Client: Which surface of the target, the ribonuclease VapC from Actinomycetes, does this nanobody cover?

Target: MIVDTSAVIAILFFEPEADEFFDHLASERAVMSAASYVECSVVTDRATTDRFRRPVNPSDLRAYTRRAVDRIVTDLDILISPVTREQADLARTAHRLYGAGSGSPARLNFGDCFSYALAKDTDQPLLYKGTDFDHTDVRIFRR

Starting nanobody: DVQLQASGGGSVQAGGSLRLSCVASQNIADFLQMGWYRQVPGSQRERVALISDDLADEAGSVEGRFTISRDNAKNSIYLQMNNLKPEDSAVYYCRAPSKRRYWGQGTQVTVSS

Backbone model:
Amino acid sequence: MIVDTSAVIAILFFEPEADEFFDHLASERAVMSAASYVECSVVTDRATTDRFRRPVNPSDLRAYTRRAVDRIVTDLDILISPVTREQADLARTAHRLYGAGSGSPARLNFGDCFSYALAKDTDQPLLYKGTDFDHTDVRIFRR
Amino acid sequence: DVQLQASGGGSVQAGGSLRLSCVASQNIADFLQMGWYRQVPGSQRERVALISDDLADEAGSVEGRFTISRDNAKNSIYLQMNNLKPEDSAVYYCRAPSKRRYWGQGTQVTVSS
Repeated sequence: MIVDTSAVIAILFFEPEADEFFDHLASERAVMSAASYVECSVVTDRATTDRFRRPVNPSDLRAYTRRAVDRIVTDLDILISPVTREQADLARTAHRLYGAGSGSPARLNFGDCFSYALAKDTDQPLLYKGTDFDHTDVRIFRR
Repeated sequence: DVQLQASGGGSVQAGGSLRLSCVASQNIADFLQMGWYRQVPGSQRERVALISDDLADEAGSVEGRFTISRDNAKNSIYLQMNNLKPEDSAVYYCRAPSKRRYWGQGTQVTVSS
């Protein structure tokens, strides 16, 4: 299966979907676009303490987020796939059809387009949080 | 394979306290997350608490009465349960998610009125 940044972030920040996503990623071979891998770090680098119910020391959060992405990739044996020319072309098409300004309810952002592209290129279902990809033609990993 | 041994359950009066322990057979610092879950007969398992490094989250359903902690030197995580209520009665399990998932045996907690 292909995993979007949103599913990985849900695990890292203890979101309600975390257990379900972890169970899926642990039971099947998962592949993540190299672009999505970078996006994971962008999100974790910007994280603030208000993501947690329990008060969190900012230095503890920083120590956690500096390691979190590589730890989950290693623990779950997630394969990081390079972005190919074919995937870049698919991502450009995804933005035209489903991105901001397209009129589509999907409203895919920059990072979403690479998750879409990898899923289309490999004909594999996509694991993600939320509804954005529901309005695209990508196969959806069932919850 | 990782071995997880949960202990510290028992019978207690409402308002009482218990401390659950979970000892792992390998270095717990290697796990991204560890946690406590509970199950009442006839229900699905409910997440009670998660811990990763020094970051912890306890479920809203326990209303701040429970605290998860870890001790890397003892390869253990703990659940401190205070002001226990009859609805906290369940089998409690610890979990260390990895590609080779393992649920340890649970420990029974029984809270009487």

Consultant: It covers several helices and neighboring loops, where the target's Phe14, Phe22, Tyr64 and Ile72 lie among charged residues such as Asp19, Arg54, Arg71 and Asp75. Numbering is sequential along each chain, with no antibody scheme. All structures and binding outcomes here are predicted, and none is measured.

Client: What does tryptophan in place of the binder's Leu50, in CDR2, do?

Consultant: The mutant ranks about level, so the start remains the working design. The larger ring keeps leucine's contact with the target's Phe14 and reaches Phe52, but the binder's Asp53 loses its salt bridge to target Arg71.

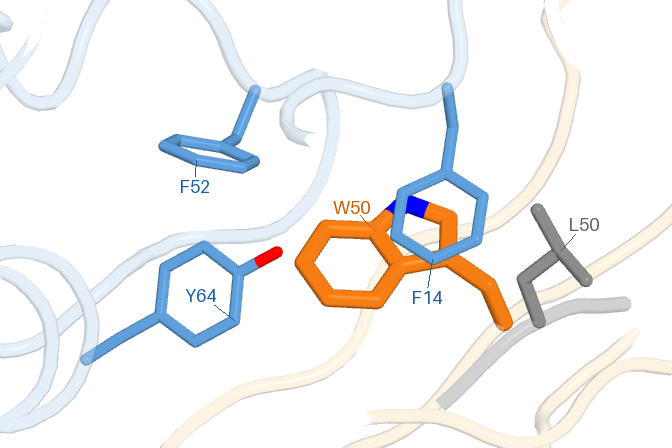
Tryptophan in place of Leu50 near Phe14, Phe52 and Tyr64, with old side chains gray, new ones orange and target residues blue. The close-ups each come from a single predicted structure, whose polar contacts are dashed; the discussion ignores those that don't recur across predictions.

Client: And asparagine in place of Ser52 and isoleucine in place of Leu55, in CDR2, with lysine in place of Ser98 in CDR3?

Consultant: Predicted binding is stronger, and this becomes the working design. Asn52 adds a hydrogen bond to the target's Tyr64. Ile55 keeps leucine's hydrophobic contacts with target Phe14, Phe52, Val56, Leu61 and Tyr64, while Lys98, like the serine, only grazes the surface. No single substitution can take the credit.

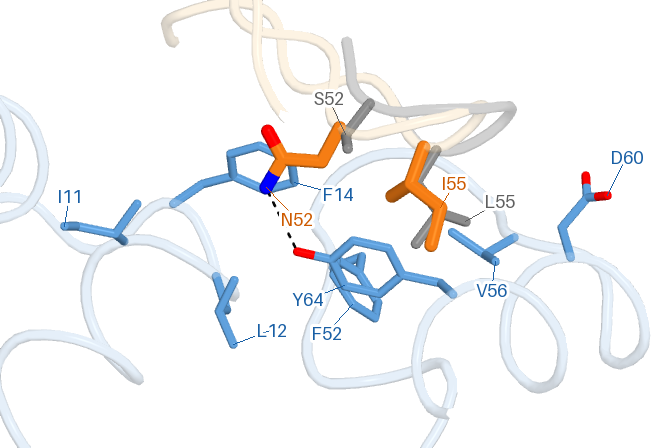
Isoleucine in place of Leu55 and asparagine in place of Ser52, near the target's Phe14, Phe52 and Tyr64.

Client: Threonine in place of Ile55?

Consultant: It ranks lower. Threonine still meets the target's aromatic rings but loses its Val56 and Leu61, suggesting that a smaller, more polar side chain fills this hydrophobic patch poorly.

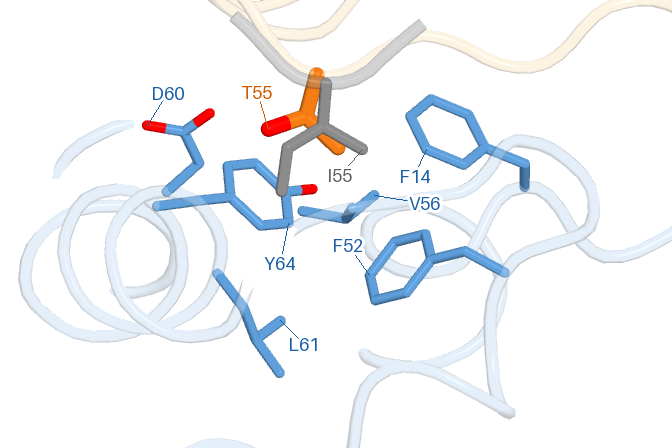
Threonine in place of Ile55, near the target's Phe14, Val56 and Leu61.

Client: What about alanine in place of Leu32 in CDR1, arginine in place of Ile55 and leucine in place of Asp57 in CDR2?

Consultant: The modelled interaction gets far weaker, and no reliable pose emerges. Leu32 normally rests against the target's Tyr64, Ala68 and Ile72, and Asp57 pairs with its Arg53. Shrinking the leucine, removing that pairing or putting a charge in the hydrophobic patch could each contribute.

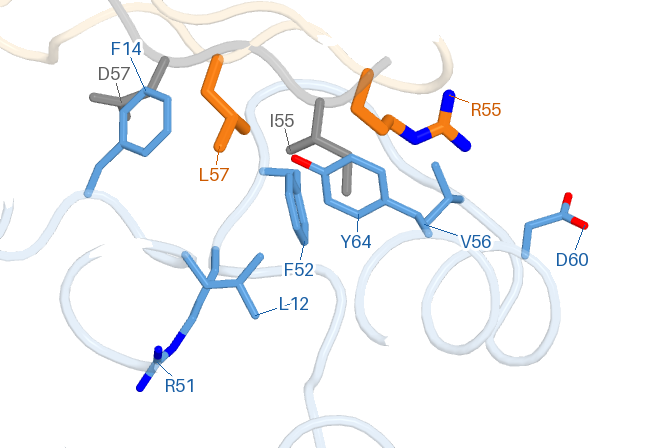
Arginine in place of Ile55 and leucine in place of Asp57, near the target's Phe14, Phe52 and Tyr64.

Client: Threonine in place of Tyr102, in CDR3?

Consultant: The ranking hardly moves. Neither residue makes lasting contact with the target.

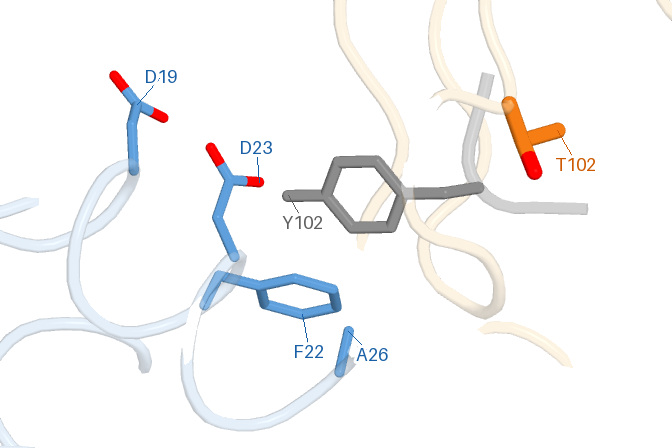
Threonine in place of Tyr102, with the target's Asp19, Phe22 and Asp23.

Client: Tyrosine in place of Phe31, in CDR1?

Consultant: Predicted binding is essentially unchanged. Both residues hydrogen-bond to the target's Arg71 through their backbone, which probably makes the added hydroxyl irrelevant.

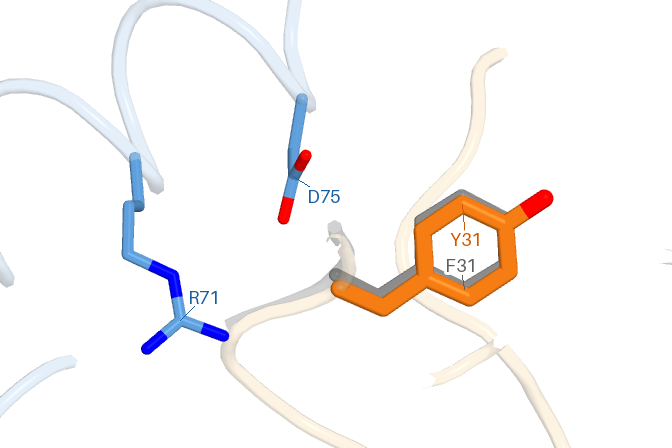
Tyrosine in place of Phe31, near the target's Arg71 and Asp75.

Client: Take tryptophan in place of Leu32, phenylalanine in place of Leu50 and leucine in place of Ala96 in CDR3.

Consultant: That mutant ranks about the same. Trp32 gains the target's Leu12 but loses Ala68, and the binder's Ala29 and Phe31 lose their backbone bonds to target Arg71, perhaps an even trade. Phe50 keeps the contact with target Phe14, and position 96 has no steady partner either way.

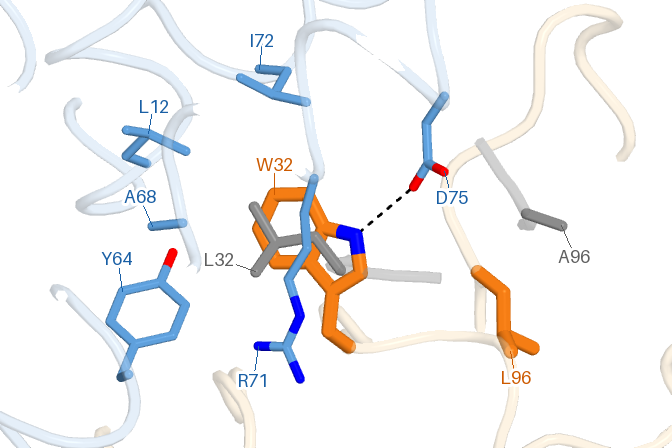
Tryptophan in place of Leu32 and leucine in place of Ala96, with the target's Leu12, Arg71 and Ile72.

Client: How about isoleucine in place of Leu32, glycine in place of Ile55 and leucine in place of Pro97 in CDR3?

Consultant: The modelled interaction holds about steady, though the pose shifts. Ile32 leaves the target's Tyr64 and Ala68 for Leu76, and Leu97 keeps proline's contact with target Phe22. Gly55, lacking a side chain, largely vacates the hydrophobic patch, a loss the other changes may mask.

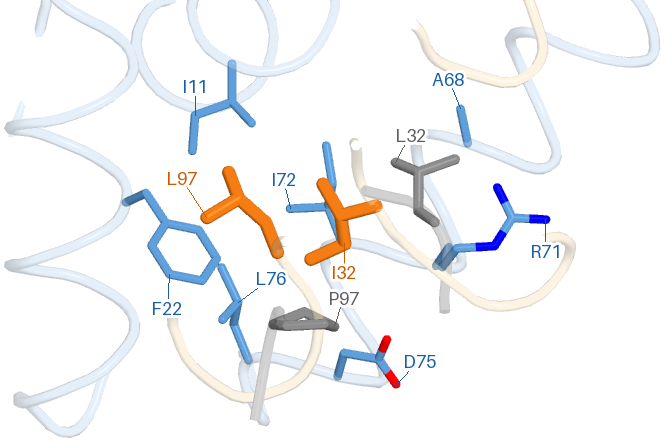
Isoleucine in place of Leu32 and leucine in place of Pro97, near the target's Phe22, Ile72 and Leu76.

Client: Leucine in place of Ile55, with glycine in place of Glu58 in CDR2?

Consultant: Predicted binding is weaker. Leucine keeps most of the patch, but Gly58 loses glutamate's salt bridge to the target's Arg54 and its backbone bond to Arg53. The binder's Asp57 also lets go of that Arg53. Lost charge pairing is a plausible cause, though it is not isolated.

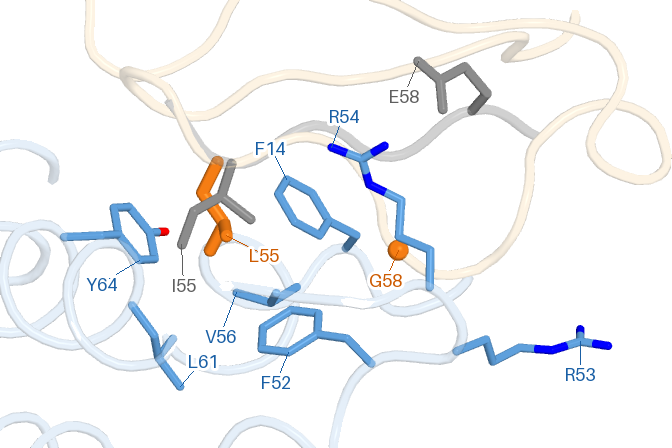
Leucine in place of Ile55 and glycine in place of Glu58, near the target's Phe52, Arg53 and Arg54.

Client: Tryptophan in place of Ala56 in CDR2, and leucine in place of Arg95 in CDR3?

Consultant: There is no real change in rank. Trp56 lies against the target's Arg54, as alanine does. Leu95 gives up arginine's salt bridges to target Asp19 and Asp23, but the binder's Arg101 now pairs with Asp19 and may compensate.

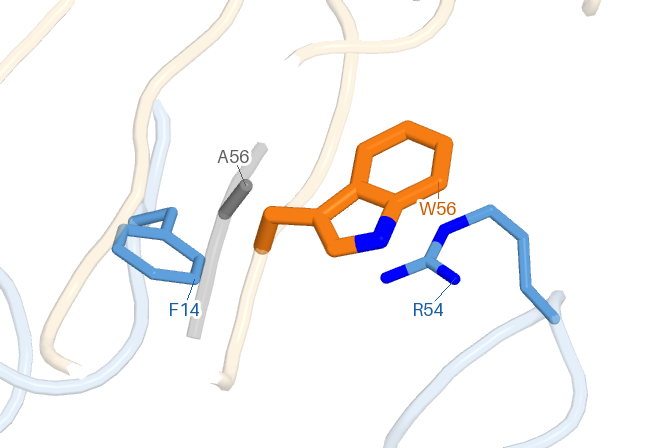
Tryptophan in place of Ala56, near the target's Phe14 and Arg54.

Client: Leucine in place of Phe31, and phenylalanine in place of Tyr102?

Consultant: This one ranks much as before. Position 31 keeps its backbone bond to the target's Arg71 without needing a ring, and position 102 still has no steady partner.

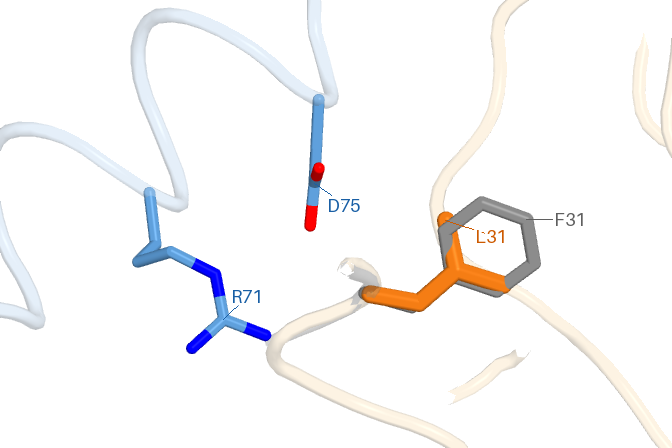
Leucine in place of Phe31, near the target's Arg71 and Asp75.

Client: Isoleucine in place of Leu32, with tyrosine in place of Gln33 in CDR1?

Consultant: Predicted binding stays about the same. Tyr33 keeps glutamine's contact with the target's Phe22, adds Ile11 and Phe14, and hydrogen-bonds to Asp19. However, Ile32 leaves target Tyr64, and the binder's framework Arg47 loses its salt bridge to Asp19, so gains and losses may cancel.

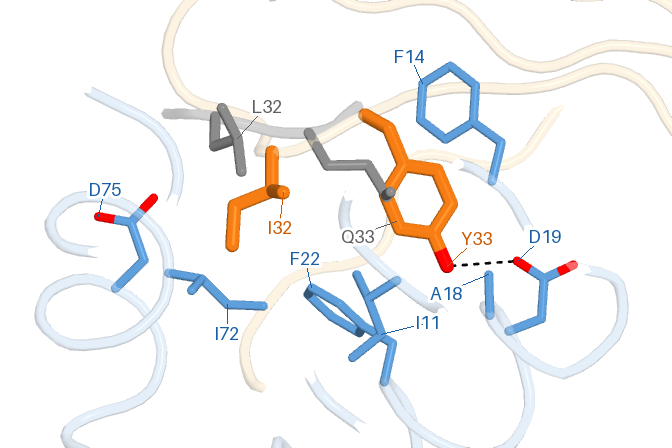
Isoleucine in place of Leu32 and tyrosine in place of Gln33, near the target's Phe14, Asp19 and Phe22.

Client: And isoleucine in place of Leu32 with leucine in place of Pro97?

Consultant: The mutant ranks higher and becomes the working design. Ile32 rests on the target's Arg71 and Ile72, and Leu97 on its Phe22. Both touch less than the residues they replace, so contacts do not explain the gain. The same pair only breaks even alongside Gly55, which suggests that keeping Ile55 matters.

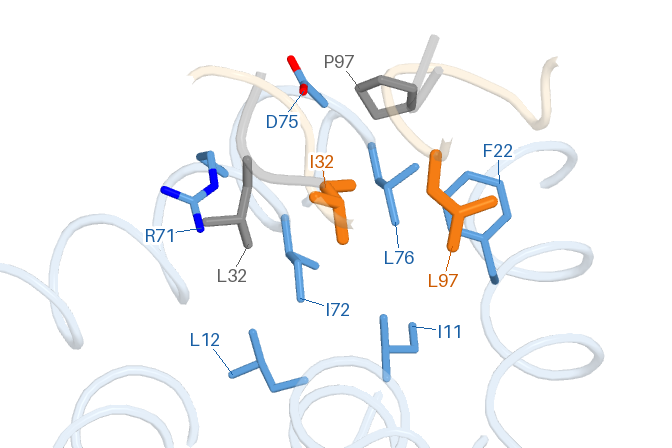
Isoleucine in place of Leu32 and leucine in place of Pro97, near the target's Phe22, Arg71 and Ile72.

Client: Isoleucine in place of Asp53 in CDR2, plus tyrosine in place of Lys98?

Consultant: The modelled interaction gets weaker. Ile53 loses aspartate's salt bridge to the target's Arg71 and its contact with Tyr64, and the binder's Asn52 loses its hydrogen bond to that tyrosine. Position 98 only brushes the target either way, making the lost aspartate the likelier cause.

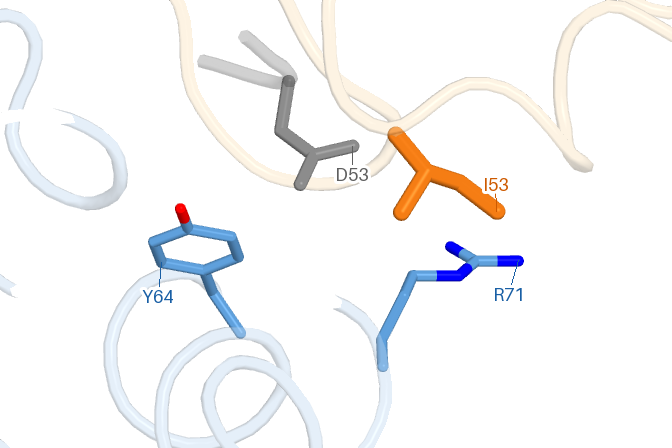
Isoleucine in place of Asp53, near the target's Tyr64 and Arg71.

Client: Leucine in place of Ile51, in CDR2?

Consultant: It ranks about equal. Both side chains just skim the target's Phe14, and new bonds from the binder's Asp54 to target Arg53 and Arg54 bring no clear benefit.

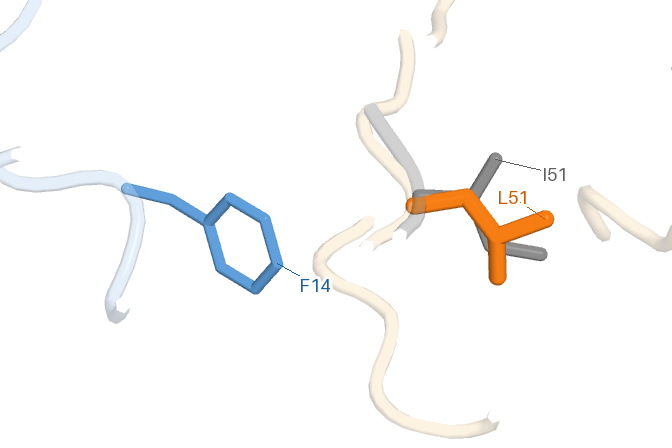
Leucine in place of Ile51, near the target's Phe14.

Client: Leucine in place of Asp54, in CDR2?

Consultant: Predicted binding is stronger, making this the working design. The aspartate has no steady partner, whereas leucine settles against the target's Tyr64, Thr65 and Ala68 and forms a backbone hydrogen bond with its Val56. Covering that helix with a nonpolar side chain probably outweighs the hydrogen bonds lost by the binder's Phe31, Tyr37 and Asn52.

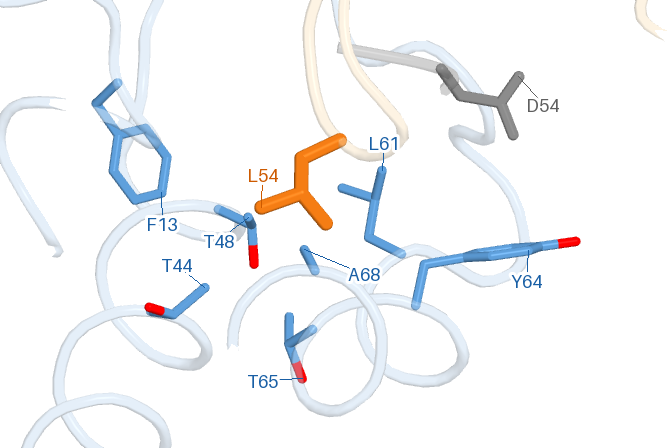
Leucine in place of Asp54, with the old binder laid onto the new pose, near the target's Tyr64, Thr65 and Ala68.

Client: Which design is best overall?

Consultant: That one, which ranks far higher than the start and has a confidently predicted interface. It carries Ile32, Asn52, Leu54, Ile55, Leu97 and Lys98.

Final nanobody: DVQLQASGGGSVQAGGSLRLSCVASQNIADFIQMGWYRQVPGSQRERVALINDLIADEAGSVEGRFTISRDNAKNSIYLQMNNLKPEDSAVYYCRALKKRRYWGQGTQVTVSS

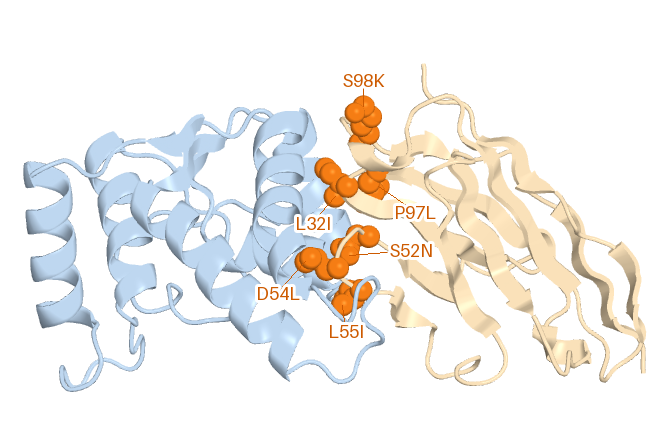
The whole final complex, target pale blue and binder pale orange, with side chains that differ from the start as orange spheres.

Client: So what does this target want from a binder?

Consultant: The predictions favor a hydrophobic center in CDR2, with Leu54 against the target's Tyr64 helix and Ile55 by its Phe14. Ile32 and Leu97, favored as a pair, add nonpolar cover on target Ile72 and Phe22.

Around these, they favor complementary charges. The binder's Asp53, Asp57 and Glu58 face target Arg71, Arg53 and Arg54 respectively, while basic CDR3 residues meet target Asp19, Asp23 and Asp75, although Arg95 appears replaceable. Binder positions 31, 50, 51 and 102 tolerate the substitutions tried.

The predictions argue against a small or polar residue at binder position 55, against aspartate at 54 and, less certainly because those substitutions come in combinations, against removing the acids that pair with the target's arginines.